A tryptophan, the second-to-last residue of the target chain, marked one edge of the site, which also took in exposed strands, a helix with leucines and a phenylalanine, and several arginines. The target was a bacterial sulfotransferase family protein, possibly a single domain of it, and the binder was a 67-residue minibinder.

Target sequence: MTVRIAMWLGPRNLSIALMRSFEARPDTTVSDEPFYAAYLAASGAIHPLRAETLAAQPSDWRDVVRQITGPAPGDKTVWYQKHMAHHMQPDFGLGWI

Starting binder: RLLRFWFRLSGGRLYPVVILRVGNWLVASAHDRPIDDDVDDEDEEEAAERDMRRLADAILDAARALQ

Folding the sequences together gives this model.
């Protein structure tokens, strides 16, 4: 059974160091800002590498939810997910948790 | 199942942590202080890495205690 940690962070250096601390554990996989492409698509925000991001990551929040609630990559028993609160849009629900 | 605690960073500052267990999820929030200081010092970065390893261990201990 996989322990899923949805970490909702603000500022920069500690959030990266925390994710890397989890990532260094052999039993742990991490996801870095899994709702970023969905945020870009839903908000229309213009950010560097927008097109590349939308091409490489799920941009429908329901597909993101399907992925992050599904099987953990690599059969890991801990899945740490670094989330940014401002990526969540009004119509993204939290019922998936 | 809600857990709140103050995590002590190197240098004595307190980092507020909130953890909520919902089913098989651990939903957590940890505030950082504002980024108006110049903390790009390599020694301070190394201390932050050590602190975050300690915090990761604390979060996982809490997750197991909340089960």
């Amino acid at each position: 059974m996989t322990v899923r940690i949805a970490m909702w962070l603000g500022p920069r250096n500690l959030s990266i160091a925390l994710m890397r601390s989890f990532e260094a554990r052999p039993d742990t996989t991490v996801s870095d800002e899994p709702f970023y492409a969905a945020y870009l698509a839903a908000s229309g925000a213009i950010h560097p590498l927008r097109a590349e991001t939308l091409a490489a990551q799920p941009s429908d929040w329901r597909d993101v939810v399907r992925q992050i609630t599904g099987p953990a990559p690599g059969d890991k028993t801990v899945w740490y997910q670094k989330h940014m609160a401002h990526h969540m849009q009004p119509d993204f629900g939290l019922g998936w948790i | 199942r809600l857990l709140r605690f103050w995590f002590r960073l190197s240098g004595g500052r307190l980092y507020p942590v909130v953890i909520l267990r919902v089913g098989n999820w651990l939903v957590a929030s940890a505030h950082d202080r504002p980024i108006d200081d110049d903390v790009d010092d390599e020694d301070e970065e190394e201390a932050a890495e050590r602190d975050m390893r300690r915090l990761a261990d604390a979060i996982l201990d809490a997750a197991r205690a909340l089960q």

All structures were computed models, and the binding outcomes were predictions drawn from them, not measurements. At the start, the binder's third strand paired with the target strand from Arg4 to Trp8, and the binder's helix lay against the target helix carrying Leu18 and Phe22. Each design made substitutions in the parent, meaning the best binder up to that point.

The first design combined Leu26Phe and Glu44Asn. Leu26, in the third strand, touched target Ile5 and made backbone hydrogen bonds to Arg4 and Ala6; helical Glu44 had no lasting contact. The variant was predicted to bind better and became the parent. Phe26 kept those contacts and also reached target Val3, while Asn44 stayed clear of the target. Neither substitution could be credited alone.

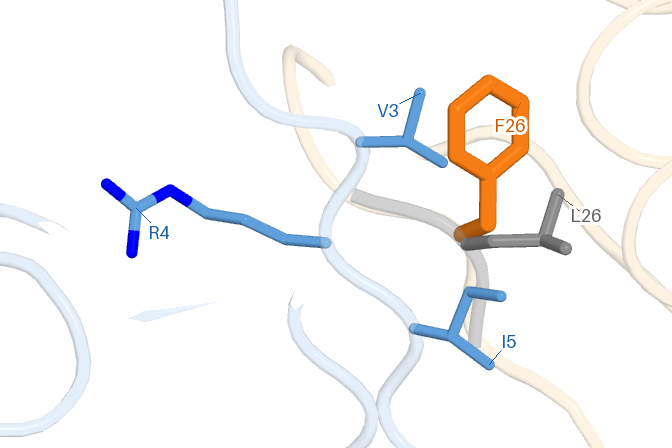
Leu26Phe beside target Val3, Arg4 and Ile5, with the old side chain gray, the new one orange and target residues blue. Dashes in these pictures mark polar contacts in a single prediction; a bond that most other predictions lack is treated as absent in the text.

Asn24Tyr was paired with Ala56Leu. Loop residue Asn24 grazed target Arg4, and helical Ala56 sat against Phe22. Relative to the parent, the design was predicted to bind far worse. It could not be placed reliably on the target. Leucine may have crowded the two helices, though the tyrosine could also have been responsible.

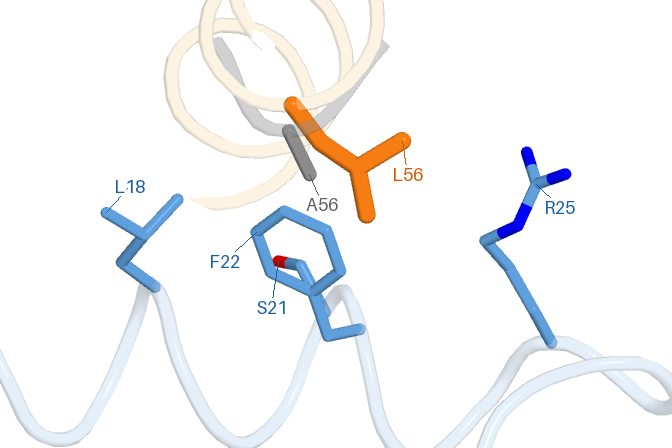
Ala56Leu with target Leu18, Ser21, Phe22 and Arg25.

Next came Ile59Val and Gln67Lys. Helical Ile59 rested on target Ile5 and Phe22, while terminal Gln67 brushed Met1 and Val3. The modelled association was weaker than the parent's. Val59 kept both partners and added target Met7, and Lys67 made no persistent contact, so the contacts offered no clear explanation.

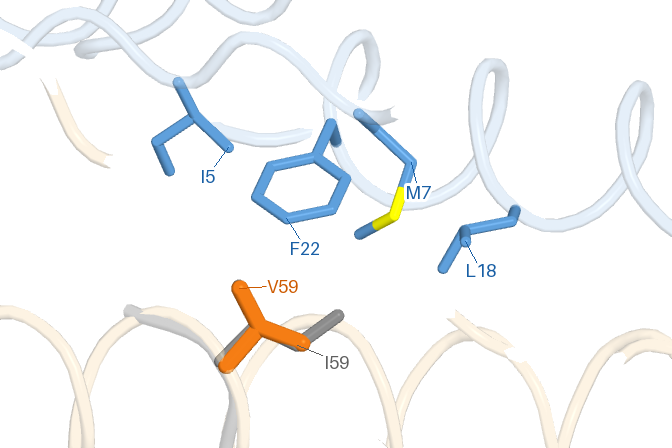
Ile59Val with target Ile5, Met7, Leu18 and Phe22.

Phe26Met replaced the ring that lay on target Val3 and Ile5. Predicted affinity stayed about where it was, and Phe26 was retained. Methionine lost Val3 but kept Ile5 and the backbone bonds, while binder Ile59 gained target Leu18. The Val3 contact thus seemed dispensable.

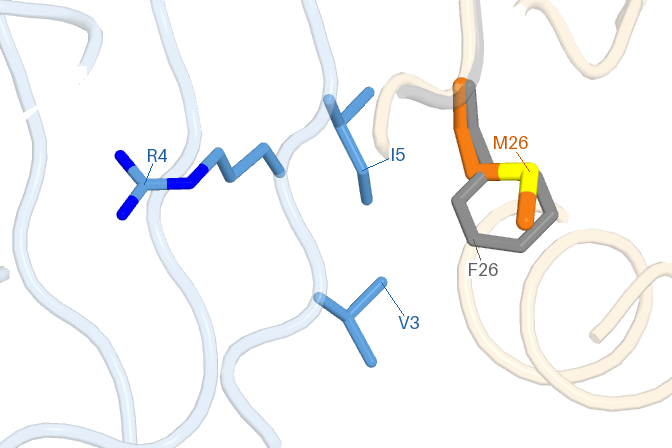
Phe26Met with target Val3, Arg4 and Ile5.

Phe26Val changed the same position, together with Met52Phe in the helix, where methionine spanned target Leu14, Ala17 and Leu18. Computed affinity decreased. Val26 gave up Val3 and Phe52 gave up Leu18, although binder Ser29 and Ile59 gained contacts. Since Val3 had been lost harmlessly before, position 52 was a plausible but unproven cause.

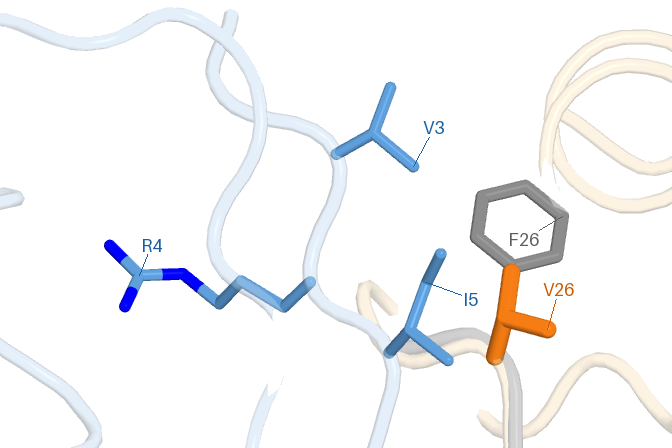
Phe26Val with target Val3, Arg4 and Ile5.

Val22Phe enlarged a second-strand residue that touched target Ile97. The modelled interface was about as good as the parent's, which was kept. The ring found no stable partner, while binder Ala30 gained a backbone bond to target Leu9. This edge contact probably mattered little.

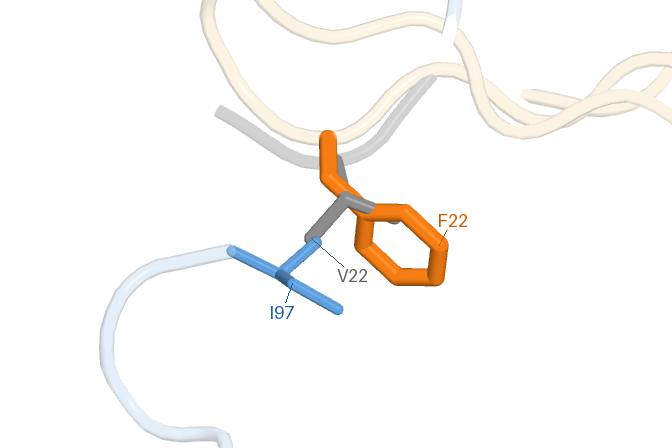
Val22Phe near target Ile97.

Leu60Asp put a charge in the helix where leucine met target Ile5, Phe22, Arg25 and Val78. The variant was predicted to bind worse and was dropped. Aspartate formed a salt bridge with Arg25, and binder Arg64 no longer sat near that like charge, but the contacts with Ile5, Phe22 and Val78 vanished. The ion pair apparently could not repay the lost nonpolar packing.

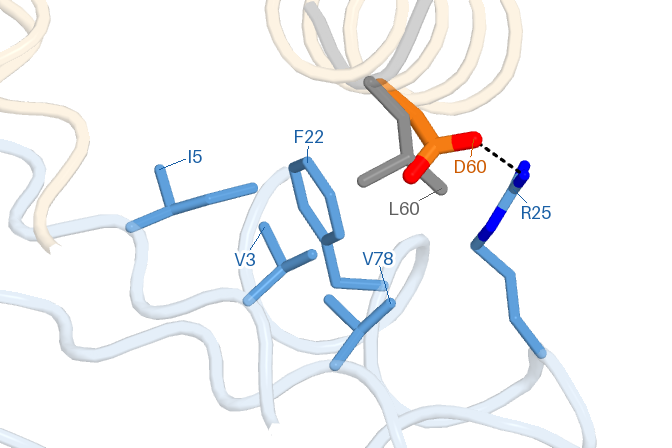
Leu60Asp with target Ile5, Phe22, Arg25 and Val78.

Ala30Asn and Ala56Ile replaced alanines touching target Met7 and Phe22, respectively. Compared with the parent, the design was expected to bind worse. Asn30 met target Asn13 instead, and Ile56 spread across Leu18, Ser21, Phe22 and Arg25. Binder Tyr15 and Ser29 gained hydrogen bonds, but Arg53 lost its bond to target Ser21, and Ile59 and Leu60 each lost a partner. The bulkier Ile56 may have pushed its neighbours off the target.

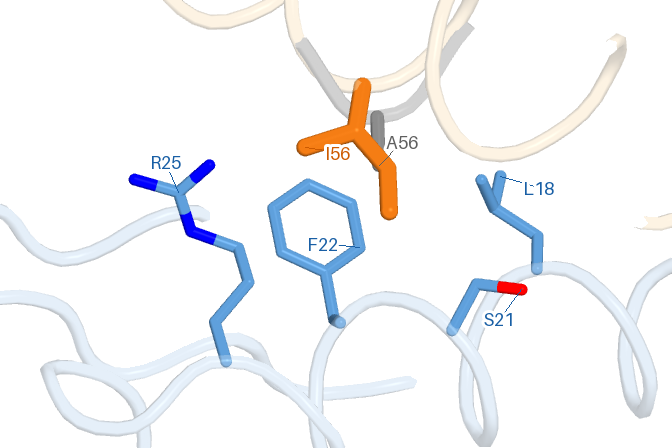
Ala56Ile with target Leu18, Ser21, Phe22 and Arg25.

Met52Leu alone altered the side chain lying across target Leu14, Ala17 and Leu18. Modelled binding was weaker than in the parent. Leucine missed Leu14, and the backbone bond from binder Arg53 to target Ser21 disappeared. Methionine's longer, unbranched chain probably suited this stretch better.

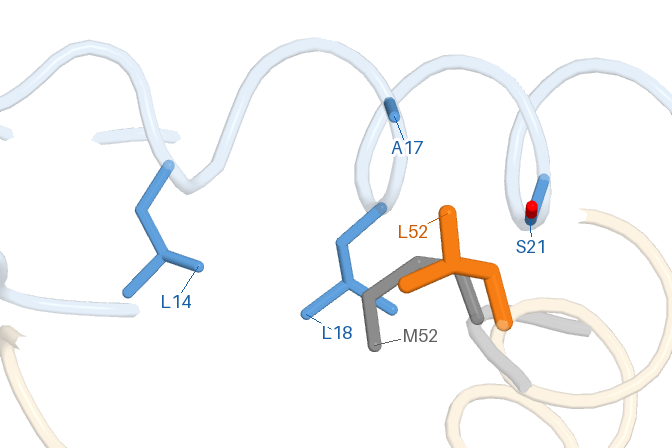
Met52Leu with target Leu14, Ala17, Leu18 and Ser21.

Met52Asn, Arg53Leu and Leu60Arg were made together. Met52 and Leu60 covered nonpolar patches at either end of the target helix, and the Arg53 backbone bonded to target Ser21. Predicted affinity fell sharply. Asn52 kept only Ala17, while Leu53 touched Ser21 and bonded through its backbone to Arg25. Arg60 kept Val78 but lost Ile5 and Phe22 and approached the positive Arg25. Lost packing and charge repulsion probably both contributed.

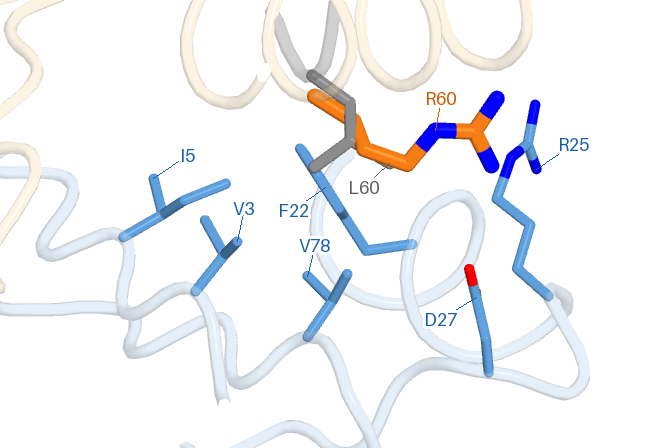
Leu60Arg with target Ile5, Phe22, Arg25, Asp27 and Val78.

Glu42Pro changed an early helix residue with no regular target contact. Computed affinity increased, and this design became the parent. Pro42 did not touch the target either, but binder Ser29 and Ala30 gained hydrogen bonds to the backbone of target Leu9. Proline is often tolerated at the start of a helix and may have helped indirectly by stiffening the binder.

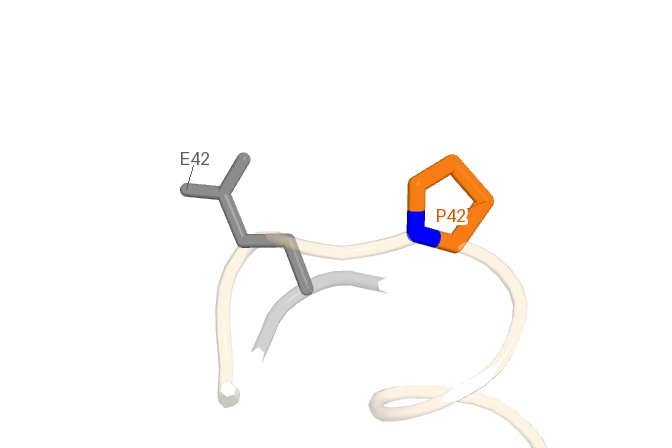
Glu42Pro, with the old binder laid onto the new pose and no target residue close enough to draw.

The following design carried Tyr15Leu, Met52Pro and Leu55Phe. Tyr15, in the second strand, touched target Pro11, Met52 held its usual patch, and helical Leu55 touched Leu18. The modelled interface was worse than the parent's. The binder shifted: Leu15 met target Leu14, Pro52 moved to Ser21 and Ala24, and Phe55 covered Ala17, Leu18 and Ser21. Binder Asp32 gained a salt bridge with target Arg12, but the bonds to Leu9 were lost. A proline within the helix may have distorted it.

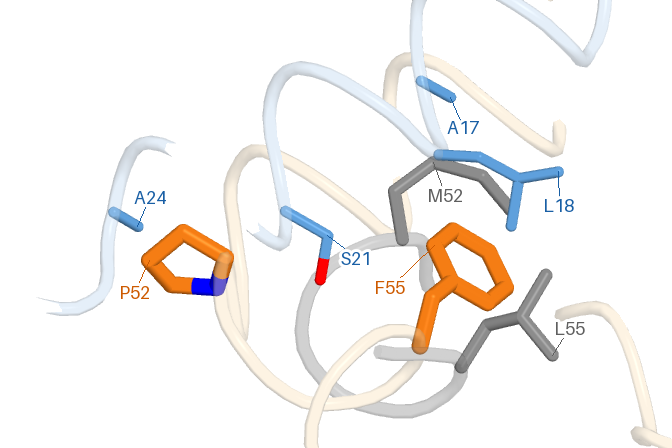
Met52Pro and Leu55Phe with target Ala17, Leu18, Ser21 and Ala24, the old binder laid onto the new pose.

Trp25Glu was combined with Met52Trp and Asp57Glu. Trp25, in the third strand, nestled among target Arg4, Ala6, Ile68, Gln81, Trp96 and Ile97. Met52 lay on the target helix, and Asp57 formed a salt bridge with target Arg25. The variant was predicted to bind far worse and was discarded. Glu25 kept only Arg4, now as a salt bridge, Trp52 missed Leu18, and Glu57 only skimmed Arg25. Emptying the tryptophan's pocket was a likely, though not isolated, cause.

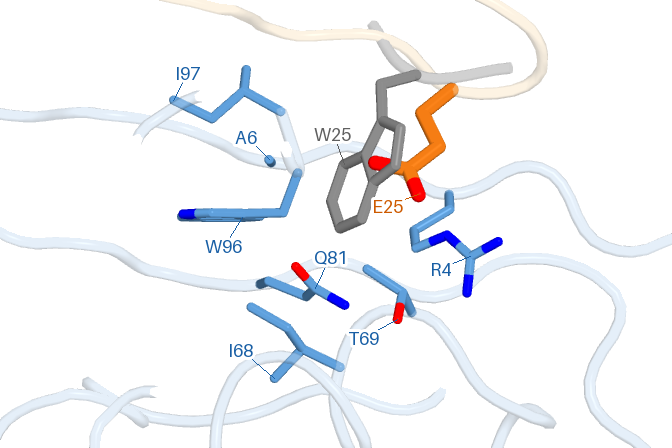
Trp25Glu with target Arg4, Ala6, Ile68, Gln81, Trp96 and Ile97.

Asn24Asp and Asp36Glu changed loop residues in faint contact with target Arg4 and Asn13, respectively. The design was expected to bind about as well as the parent and was not carried forward. Asp24 still only grazed Arg4, and Glu36 lost touch with the target. Both positions seemed too peripheral for these small changes to matter.

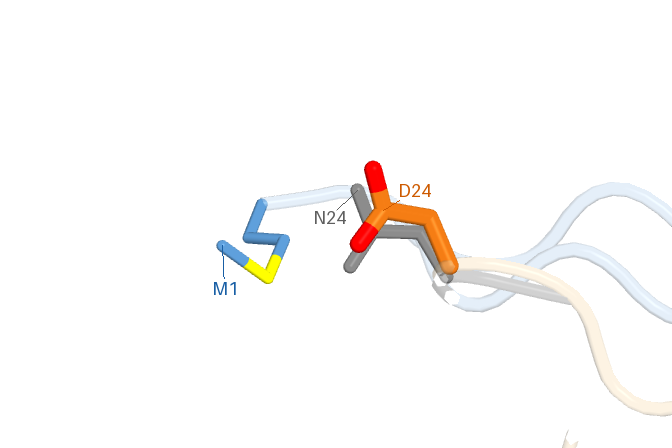
Asn24Asp near target Met1.

Val27Ile lengthened a third-strand residue that lightly touched target Ala6, Trp8 and Ile97. Modelled binding was about as strong as in the parent, so valine stayed. Isoleucine settled against Ile97, again suggesting that contact there was worth little by itself.

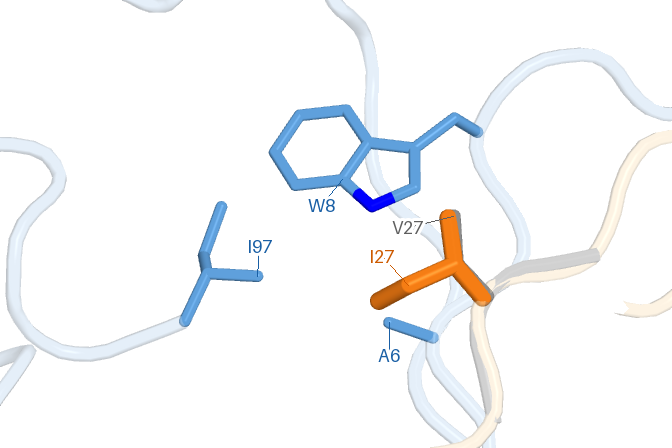
Val27Ile with target Ala6, Trp8 and Ile97.

Asn24Gln, Trp25Met and Ala56Val came as a set. Asn24 brushed target Arg4, Trp25 filled the pocket by Trp96, and Ala56 touched Ser21 and Phe22. Predicted affinity dropped steeply. Gln24 and Val56 kept the old contacts, but Met25 lost target Ile68, Gln81 and Ile97, and the bonds to Leu9 disappeared. Methionine probably could not replace the broad indole ring, although valine may have added strain.

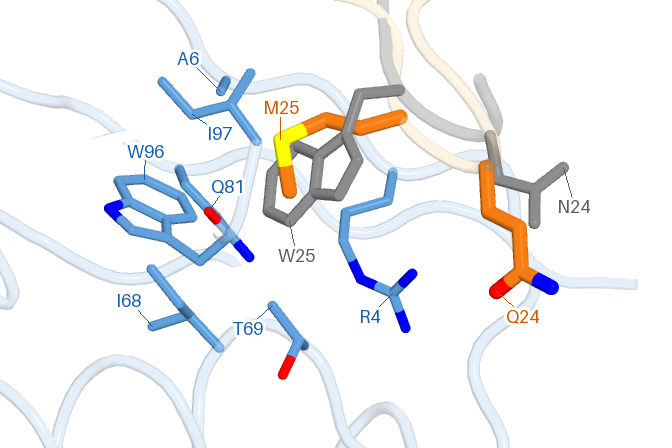
Trp25Met and Asn24Gln with target Arg4, Ala6, Ile68, Gln81, Trp96 and Ile97.

Ile59Asp introduced a charge where isoleucine lay against target Ile5 and Phe22. Computed affinity decreased greatly, and no dependable binding pose emerged. Burying a carboxylate among nonpolar side chains was the likely cost.

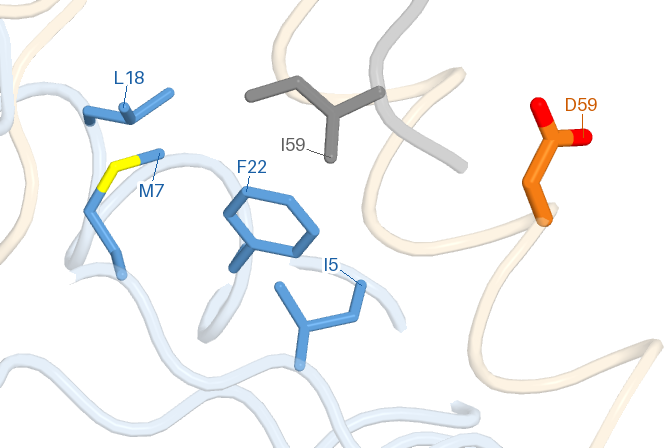
Ile59Asp with target Ile5, Met7, Leu18 and Phe22, the variant laid onto the earlier design's pose.

Asn24Gln returned alongside Asp32Phe and Asp40Thr, all in loops. Asn24 grazed target Arg4, and neither aspartate had a consistent contact. The modelled interface was better than the parent's, and all three were kept. Phe32 lay against target Arg12, Leu14 and Ser15, with a backbone bond to Arg12, and binder Asp37 gained hydrogen bonds to target Asn13, although the bonds to Leu9 were lost. Gln24 and Thr40 added no contacts, making the ring the likeliest contributor, though it was never tested alone.

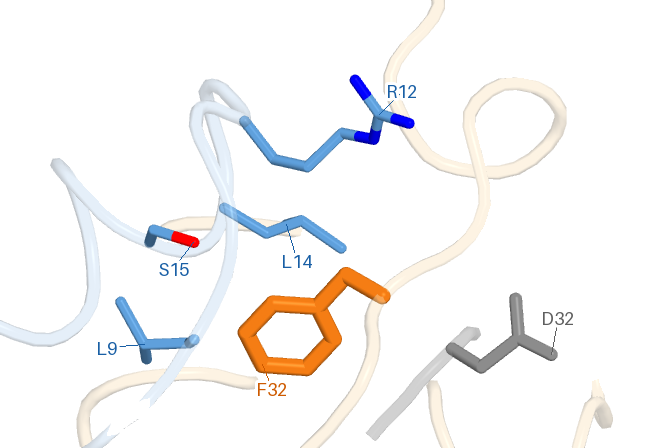
Asp32Phe with target Leu9, Arg12, Leu14 and Ser15.

That design was the best overall, carrying Asn24Gln, Leu26Phe, Asp32Phe, Asp40Thr, Glu42Pro and Glu44Asn. Its interface was modelled with confidence, and it was predicted to bind far better than the starting binder.

Final binder: RLLRFWFRLSGGRLYPVVILRVGQWFVASAHFRPIDDDVTDPDNEEAAERDMRRLADAILDAARALQ

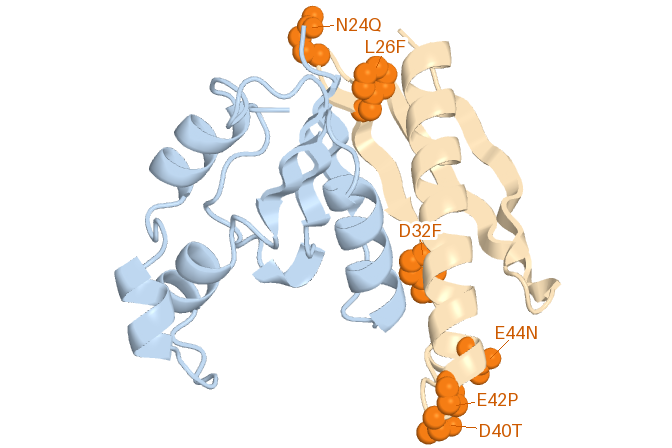
The final complex, with the target pale blue, the binder pale orange and side chains that differ from the start as orange spheres.

The predictions favored a binder that paired its backbone at positions 26 and 28 with target Arg4, Ala6 and Trp8, with phenylalanine or methionine at 26 and tryptophan at 25 in the pocket by target Trp96. Along the binder's helix they favored methionine at 52, a small alanine at 56, and nonpolar Ile59 and Leu60 against the target's Ile5 and Phe22 patch, with Asp57 pairing with target Arg25. Proline at 42 helped from a distance, and an aromatic ring at 32, facing target Arg12 and Leu14, appeared useful. The models argued against charges at 59 or 60 and against replacing Met52, and, less directly, against bulk at 56 or a smaller residue at 25. New salt bridges did not rescue any design that had given up nonpolar packing.